# Minibinder design review: dTTP/UTP pyrophosphatase

The target is a dTTP/UTP pyrophosphatase from Gammaproteobacteria, possibly a single domain of the protein. Its site combines a loop and adjoining helix, both carrying aromatic side chains, with a neighbouring patch of β-sheet.

Target sequence: MRAALYLNSESSRRQALLGQLGVAFVPISAAIDETWNGFETPAYYVERLALEKAQAGWRSIAQRDPLPVLGADTAVVLEGTILGKPSGPSDAVNMLAALSGRHHDVYTAVALVEPSSASHRSRVNVTRVTLRAIAAWERQAYVATGEPFGKAGAYAIQGLAAAFIEGIEGSYSGVMGLPLYETAELLRAAGIEILAAAPHAFATKF

Starting minibinder, 80 residues: MRLSREDLEEFARRFRRFLEANGLPEDPETLRRLRDRFYAAFQIEKLGRYGSYDPEEDLDDPEARRILAERFGVDLEDLE

Here is the predicted structure of the unmutated complex.
Amino acid sequence: MRAALYLNSESSRRQALLGQLGVAFVPISAAIDETWNGFETPAYYVERLALEKAQAGWRSIAQRDPLPVLGADTAVVLEGTILGKPSGPSDAVNMLAALSGRHHDVYTAVALVEPSSASHRSRVNVTRVTLRAIAAWERQAYVATGEPFGKAGAYAIQGLAAAFIEGIEGSYSGVMGLPLYETAELLRAAGIEILAAAPHAFATKF
Amino acid sequence: MRLSREDLEEFARRFRRFLEANGLPEDPETLRRLRDRFYAAFQIEKLGRYGSYDPEEDLDDPEARRILAERFGVDLEDLE
Repeated sequence: MRAALYLNSESSRRQALLGQLGVAFVPISAAIDETWNGFETPAYYVERLALEKAQAGWRSIAQRDPLPVLGADTAVVLEGTILGKPSGPSDAVNMLAALSGRHHDVYTAVALVEPSSASHRSRVNVTRVTLRAIAAWERQAYVATGEPFGKAGAYAIQGLAAAFIEGIEGSYSGVMGLPLYETAELLRAAGIEILAAAPHAFATKF
Repeated sequence: MRLSREDLEEFARRFRRFLEANGLPEDPETLRRLRDRFYAAFQIEKLGRYGSYDPEEDLDDPEARRILAERFGVDLEDLE
């Protein structure tokens, strides 16, 4: 089946999430400058990066295959401060200590650049995540698993850290890095219907 | 207006600082679009979700325009 879009992301989580929608896609990698541009709000920052990633991806394939390009960006925000990826085990422990027993917000933006109109659309999802109190020995043990590394905020909701998460208000897939409701809305607006593209696995069996 | 007066004053302060750090667009239409994008993002931060309001309608409100003019010293739509 021919691809319907490109995804500019090296994130295996975003690739897996987009695959859940059943849409044929090709992952690509076109880097951008992710520098925070002074006094941006978290929502503005992630939306700008998602759009710039989609645009960079589009420029990289426009001559070869003019299909839509999807970009995304995620920020973990505690009391207005963006928490990045931990720089090492001590930093990961410190991040978990800061998040312990509190709620924080996860901002994920998605953006789609459409080649036919040279237009773009974007959405920002905000999800509140509540962690129970995490004892010092639990933070050390969790960091020792290696799961925190490469993850904004030093945790993965889909992994062992699920045992620390009391609940969320928003999008589970948004916390993972690609909010599937907002993504499906962008795809629909671009004429890509997920149900029409999904394998019809159940029609012949029944 | 969905935001409180206090929140709108905070928006104006943050947007002014953003413009100081990133440069004032020369084109009024570009400035208006940037203001509207920044306002929409600010609403998401304050409300925890996308607002249903049109930023142009909200910021064209007489009270909002007066607050913005006071904080910037000029009406944003009159900048050149």

In the starting design, the binder's first two helices gather around target Phe39, Ala43 and Tyr44. Every structure and every effect on binding described here is computed rather than measured. Each mutant is made from, and compared with, the parent, meaning the best design up to that point.

## 1. R17P and E45M

Binder Arg17, in helix 1, rests against target Phe39, while Glu45, in helix 2, only grazes target Thr41, Pro42 and Tyr107. With R17P and E45M, the modelled interface deteriorates, and no reliable pose emerges. Proline probably disturbs helix 1, although the effects of the two edits cannot be separated.

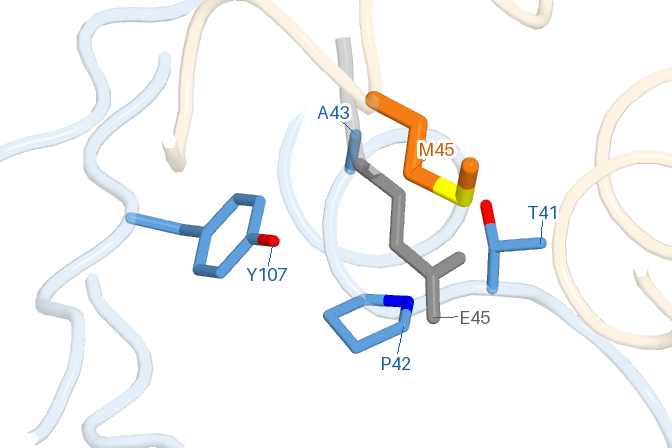
E45M overlaid on the parent's pose near target Thr41, Pro42, Ala43 and Tyr107, with the old side chain gray, the new one orange and target residues blue. Only one of the repeated predictions is pictured each time, with dashes for its possible hydrogen bonds; some don't hold up in repeat predictions, and the text doesn't count them.

## 2. Y50V

Y50V replaces a binder loop tyrosine that has no consistent contact with the target. The modelled interface improves, and this mutant becomes the parent. Val50 lies against target Val126, Thr127, Arg128 and Glu169. A compact, branched side chain seems to fit this sheet surface better than a long aromatic one.

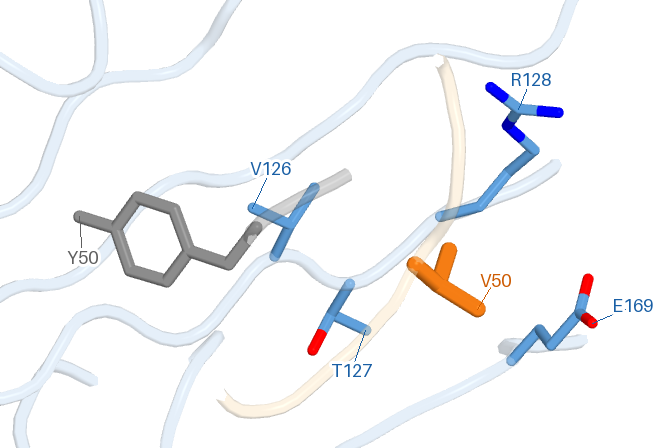
Y50V beside target Val126, Thr127, Arg128 and Glu169, with the old binder overlaid on the new pose.

## 3. R17E

R17E reverses the charge of the binder residue lying against target Phe39. The modelled interface deteriorates sharply, and the binder cannot be placed with confidence. Arginine offers an aromatic ring a long aliphatic stem and a positive tip. Glutamate likely covers the ring less well and may also be repelled by target Glu40.

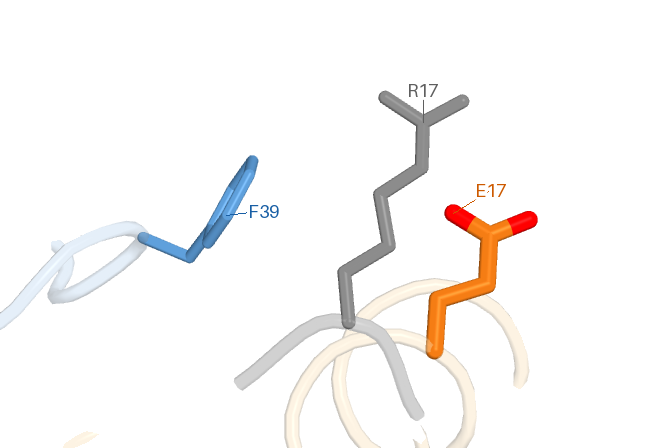
R17E overlaid on the parent's pose next to target Phe39.

## 4. R17Q and G48K

R17Q puts a neutral side chain opposite target Phe39, and G48K replaces a loop glycine that brushes target Arg128. A large deterioration of the modelled interface follows, leaving the pose uncertain. Glutamine may be a poorer partner for the ring, or lysine may strain the loop and bring like charges together.

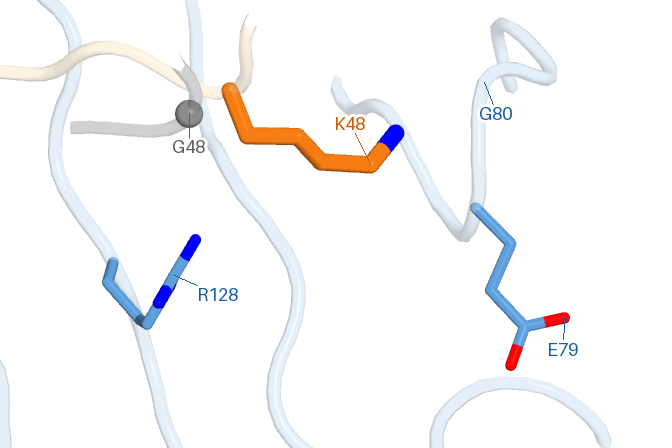
G48K overlaid on the parent's pose near target Glu79, Gly80 and Arg128.

## 5. G51Y

Binder Gly51, in the strand, shares a backbone hydrogen bond with target Val126. With G51Y the modelled interface deteriorates severely, and no dependable pose remains. Strand pairing needs the two backbones close together, and a tyrosine ring here plausibly holds them apart.

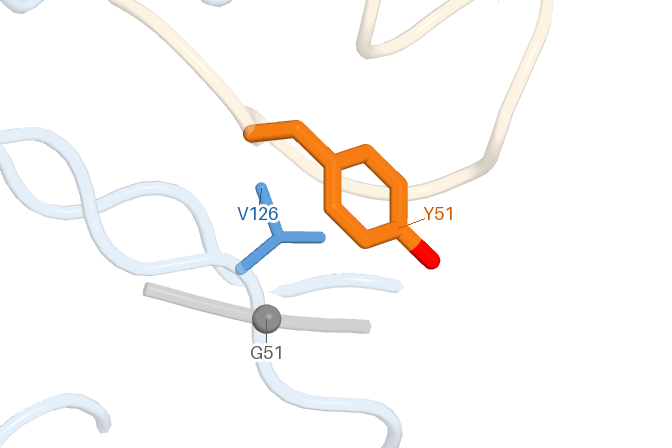
G51Y overlaid on the parent's pose beside target Val126.

## 6. F38K and A41Q

F38K and A41Q both alter binder helix 2, where Phe38 contacts target Tyr44 and Ala41 sits against target Ala43 and Tyr44. The modelled interface deteriorates greatly, with no convincing placement of the binder. Either exchanging an aromatic ring for a charge or crowding a small residue's space could account for this.

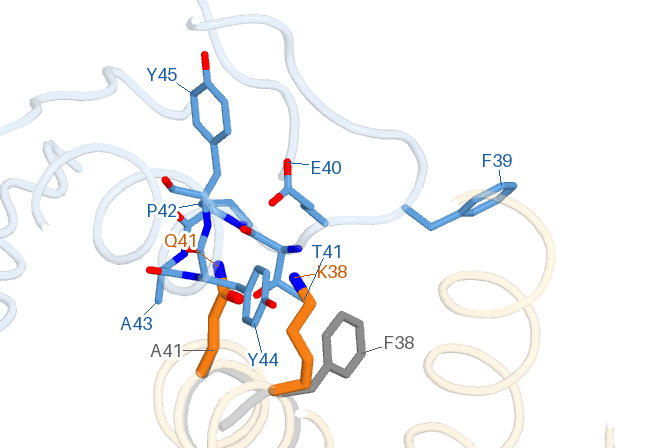
F38K and A41Q overlaid on the parent's pose along target residues Phe39 to Tyr45.

## 7. A41Q

A41Q now appears alone, lengthening the side chain that faces target Ala43 and Tyr44. Again the modelled interface deteriorates sharply and the pose is unresolved. This edit is therefore damaging by itself, probably because helix 2 runs too close to the target to admit glutamine. The separate cost of F38K remains unknown.

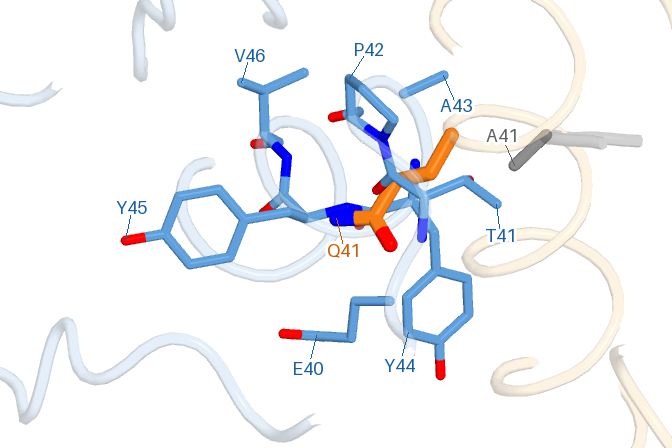
A41Q overlaid on the parent's pose along target residues Glu40 to Val46.

## 8. R37P and E45A

In the parent, binder Arg37 leans on target Tyr44 and forms a salt bridge with target Glu47, while binder Glu45 skims target Thr41, Pro42 and Tyr107. Under R37P and E45A, the modelled interface deteriorates heavily, and no trustworthy pose is found. Proline is the likelier cause, since it removes the positive charge and interrupts helical hydrogen bonding, but E45A may contribute.

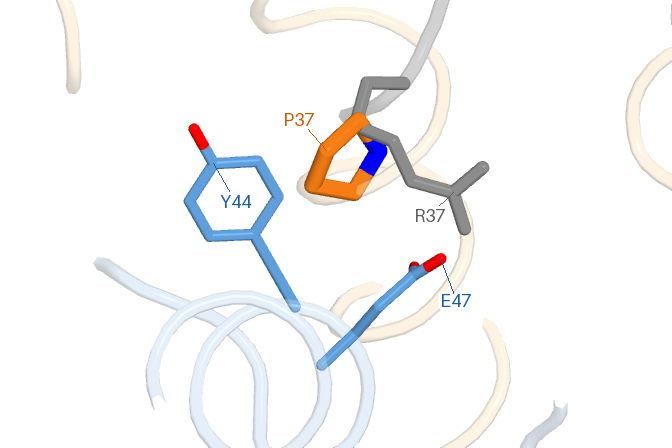
R37P overlaid on the parent's pose near target Tyr44 and Glu47.

## 9. A21G and R37N

A21G removes a methyl group that touches target Phe39, and R37N shortens the residue that reaches target Tyr44 and Glu47. The result is a severe deterioration of the modelled interface, without a settled pose. Asparagine cannot form the salt bridge, and both new residues are weaker helix formers, so either edit could be responsible.

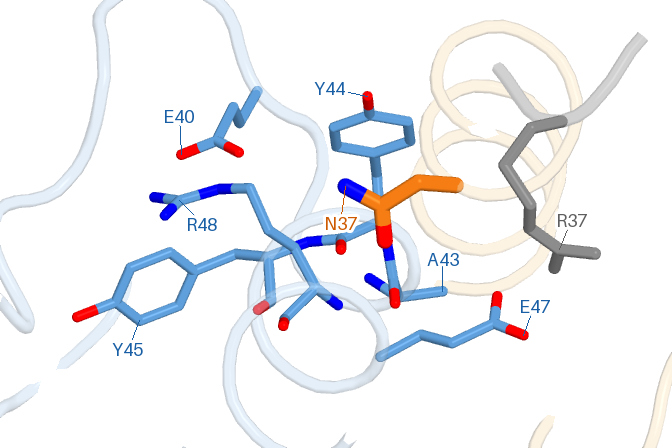
R37N overlaid on the parent's pose, with target residues including Ala43, Tyr44, Glu47 and Arg48.

## 10. A21S and A41G

A21S and A41G change two binder alanines, the first against target Phe39 and the second against target Ala43 and Tyr44. The modelled interface improves greatly, and both edits join Y50V in the parent.

Binder Ser21 keeps the ring contact and adds a hydrogen bond to the backbone of target Gly38, while binder Gly41 only brushes target Thr41 and Ala43. Binder Phe38 gains target Thr41, and binder Ile44 trades target Ala43 for Tyr107. Packing of binder Leu34 on target Tyr44 and of binder Val50 on target Thr127 is lost. Removing the methyl at position 41 may let helix 2 settle differently, though this mutant alone cannot divide the credit.

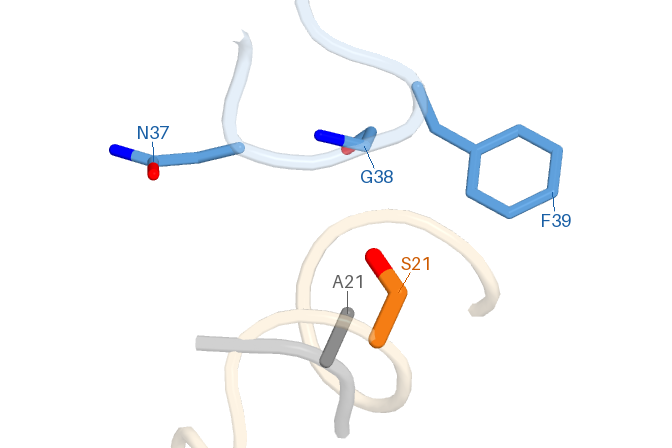
A21S beside target Asn37, Gly38 and Phe39.

## 11. G48D and Y53L

The backbone of binder Gly48 now hydrogen bonds to target Arg128. Binder Tyr53 bonds through its backbone to target Arg123 and Val124, and also rests on target Val126. With G48D and Y53L, the modelled interface deteriorates steeply and the binder has no reliable placement. Aspartate could in principle pair with the arginine, but the loop may need glycine's backbone freedom, or leucine may support the strand less well than tyrosine.

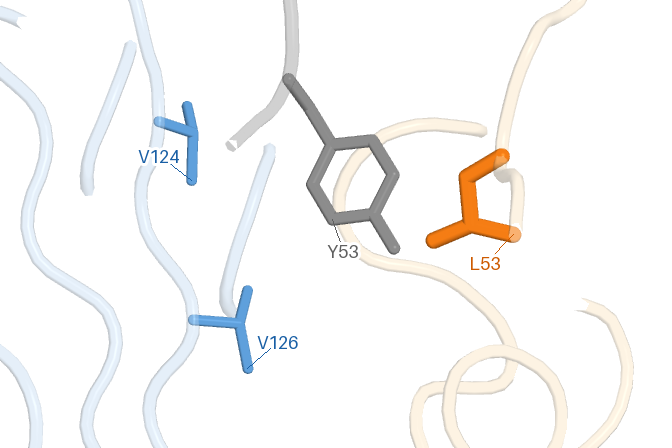
Y53L overlaid on the parent's pose near target Val124 and Val126.

## 12. S21A and A64F

S21A removes the hydroxyl from the serine that contacts target Gly38 and Phe39, and A64F enlarges a helix 3 residue with no stable target contact. The modelled interface deteriorates. Binder Ala21 still touches target Phe39 but lacks the hydrogen bond, and binder Phe64 finds no lasting partner on the target. The missing bond is the simplest explanation, although an effect of A64F on the binder's fold is not excluded.

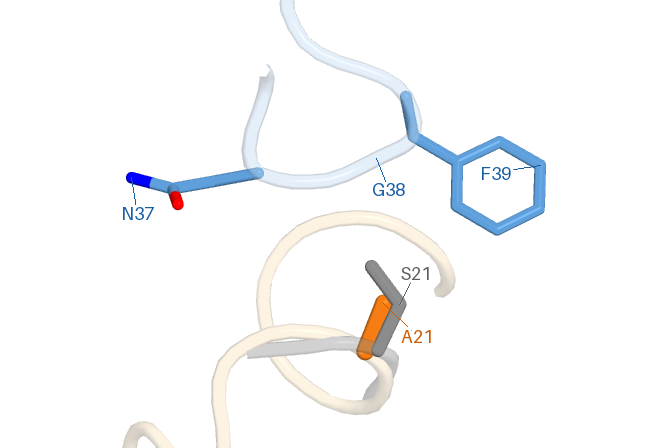
S21A beside target Asn37, Gly38 and Phe39.

## 13. L8D and F18Y

L8D and F18Y both lie in binder helix 1, where Leu8 makes no regular target contact and Phe18 nestles among target Phe39, Glu40 and Tyr44. Together they cause the modelled interface to deteriorate.

Binder Tyr18 contacts target Asn37, Glu40 and Tyr44, hydrogen bonding to the last, but leaves target Phe39. Packing along helix 2 shifts, and binder Asn22 loses its bond to the backbone of target Asn37. These changes may outweigh the new bond, or Asp8, which also has no regular target contact, may destabilize the binder itself.

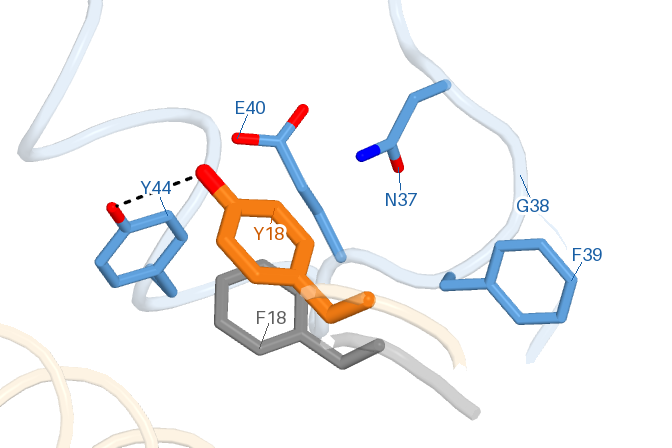
F18Y among target Asn37, Gly38, Phe39, Glu40 and Tyr44.

## 14. L34Y and R49L

L34Y and R49L alter two peripheral binder residues, which lightly touch target Tyr44 and Val126 respectively. The modelled interface improves, and both edits are carried forward.

Binder Tyr34 still only grazes target Tyr44, and binder Leu49 skims target Val126 and Arg128. Binder Phe18 loses target Phe39, and binder Asn22 loses its contacts with target Asn37, so the contacts do not explain the gain. Removing a positive charge near target Arg128 is one possibility.

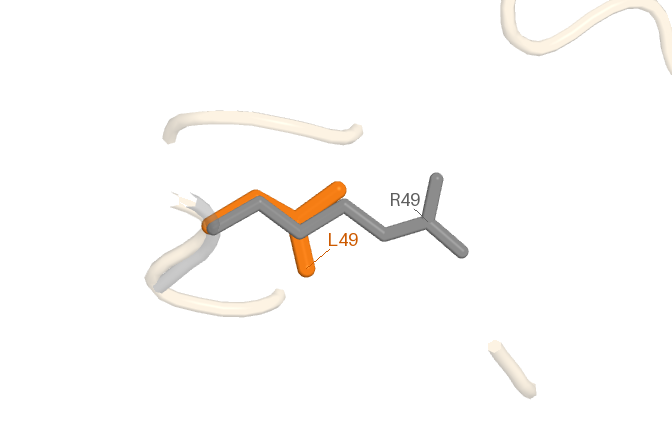
R49L in close-up, with no target residue near enough to be drawn.

## 15. Y34A

Y34A strips the ring from binder Tyr34, which is in marginal contact with target Tyr44. Here the modelled interface deteriorates. Ala34 keeps a similarly faint contact, while binder Phe38 gains target Phe39 and binder Tyr53 gains target Val126, none of which accounts for the decline. Tyrosine is preferred to alanine, perhaps for support within the binder, but this does not establish that it beats leucine.

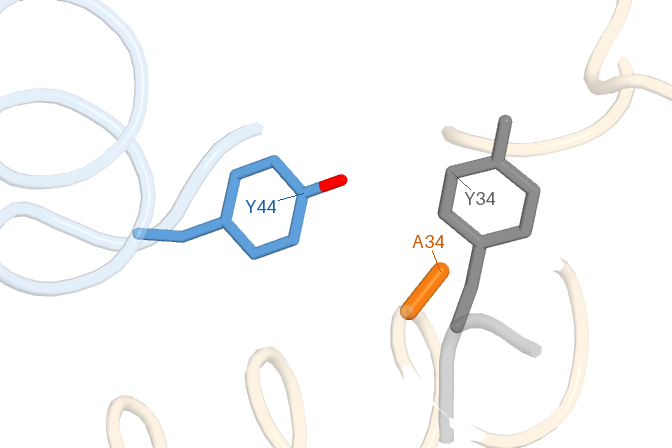
Y34A next to target Tyr44.

## 16. G41A

G41A restores a methyl group where binder Gly41 passes lightly over target Thr41 and Ala43. The modelled interface deteriorates, so glycine stays. Binder Ala41 again presses against target Ala43 and Tyr44. Farther away, binder Tyr53 loses its backbone bond to target Arg123, which now touches binder Asp54. Even a methyl appears to act as a wedge that shifts the strand, consistent with the larger penalty for glutamine in mutant 7.

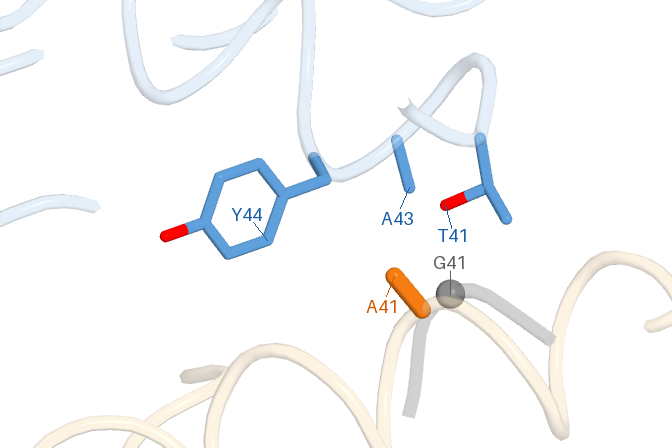
G41A beside target Thr41, Ala43 and Tyr44.

## 17. F38T and G51I

F38T shrinks the binder residue resting on target Thr41, and G51I adds a branched side chain where the binder's backbone pairs with target Val126. The modelled interface deteriorates drastically, leaving no credible pose, and the parent is retained. Obstruction at position 51 would agree with mutant 5, although losing the Phe38 ring may also matter.

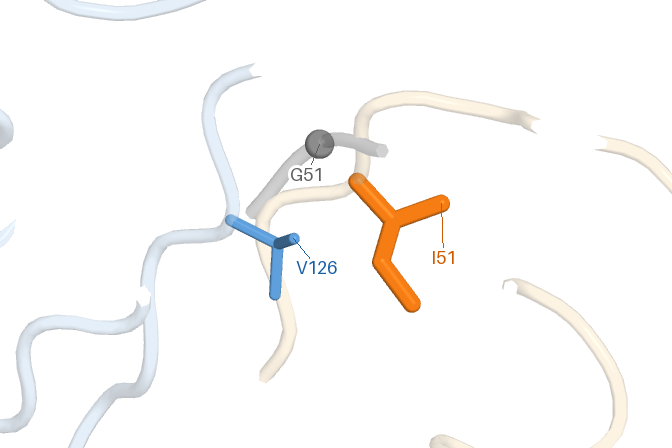
G51I overlaid on the parent's pose beside target Val126.

## The best design overall

Mutant 14 ranks highest, carrying A21S, L34Y, A41G, R49L and Y50V. Its modelled interface is greatly improved over that of the starting design and is predicted with confidence.

Final sequence: MRLSREDLEEFARRFRRFLESNGLPEDPETLRRYRDRFYAGFQIEKLGLVGSYDPEEDLDDPEARRILAERFGVDLEDLE

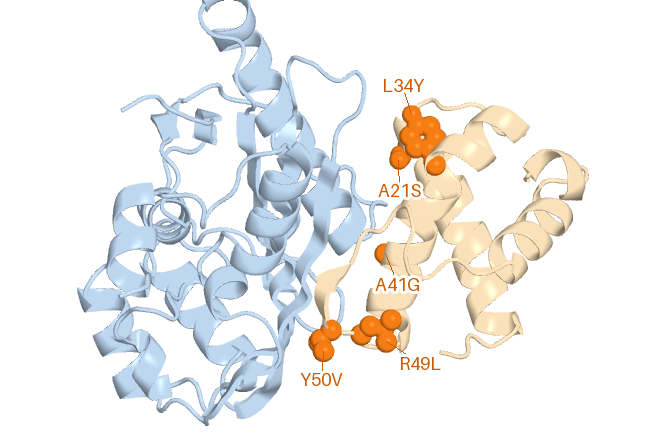
The whole final complex, with the target pale blue, the binder pale orange and side chains that differ from the start shown as orange spheres.

## What this target wants from a binder

The predictions favor a binder that engages both parts of the site. At the target's loop and helix, binder Arg17 and Ser21 cover target Phe39, binder Phe18 meets target Glu40 and Tyr44, and binder Phe38 rests on target Thr41. Binder Arg37 combines packing against target Tyr44 with a salt bridge to target Glu47. The favored pattern is long, positive side chains at 17 and 37, phenylalanines at 18 and 38, and a small polar residue at 21, although the serine's hydrogen bond is not evident in the final model. Apart from position 17, this evidence comes from paired edits. Single edits favor glycine at 41 and tyrosine over alanine at 34.

At the sheet, the predictions favor close backbone contact, with binder Gly48 bonding to target Arg128, Gly51 to target Val126, and Tyr53 to target Arg123 and Val124. A compact hydrophobic valine at binder position 50 fits against target Val126, Arg128 and Glu169. Binder Ile44 covers target Tyr107 and Val126, Ser52 hydrogen bonds to target Arg123 and Glu182, and Pro55 touches target Glu47 and Val124, though no mutant tests these three positions.

The predictions disfavor bulk at binder positions 41 and 51 and a negative charge at 17. Less certainly, they argue against prolines in the contacting helices and against replacing binder Gly48. Additional contacts do not reliably improve the modelled interface, and leaving room for the backbones to approach appears to matter more.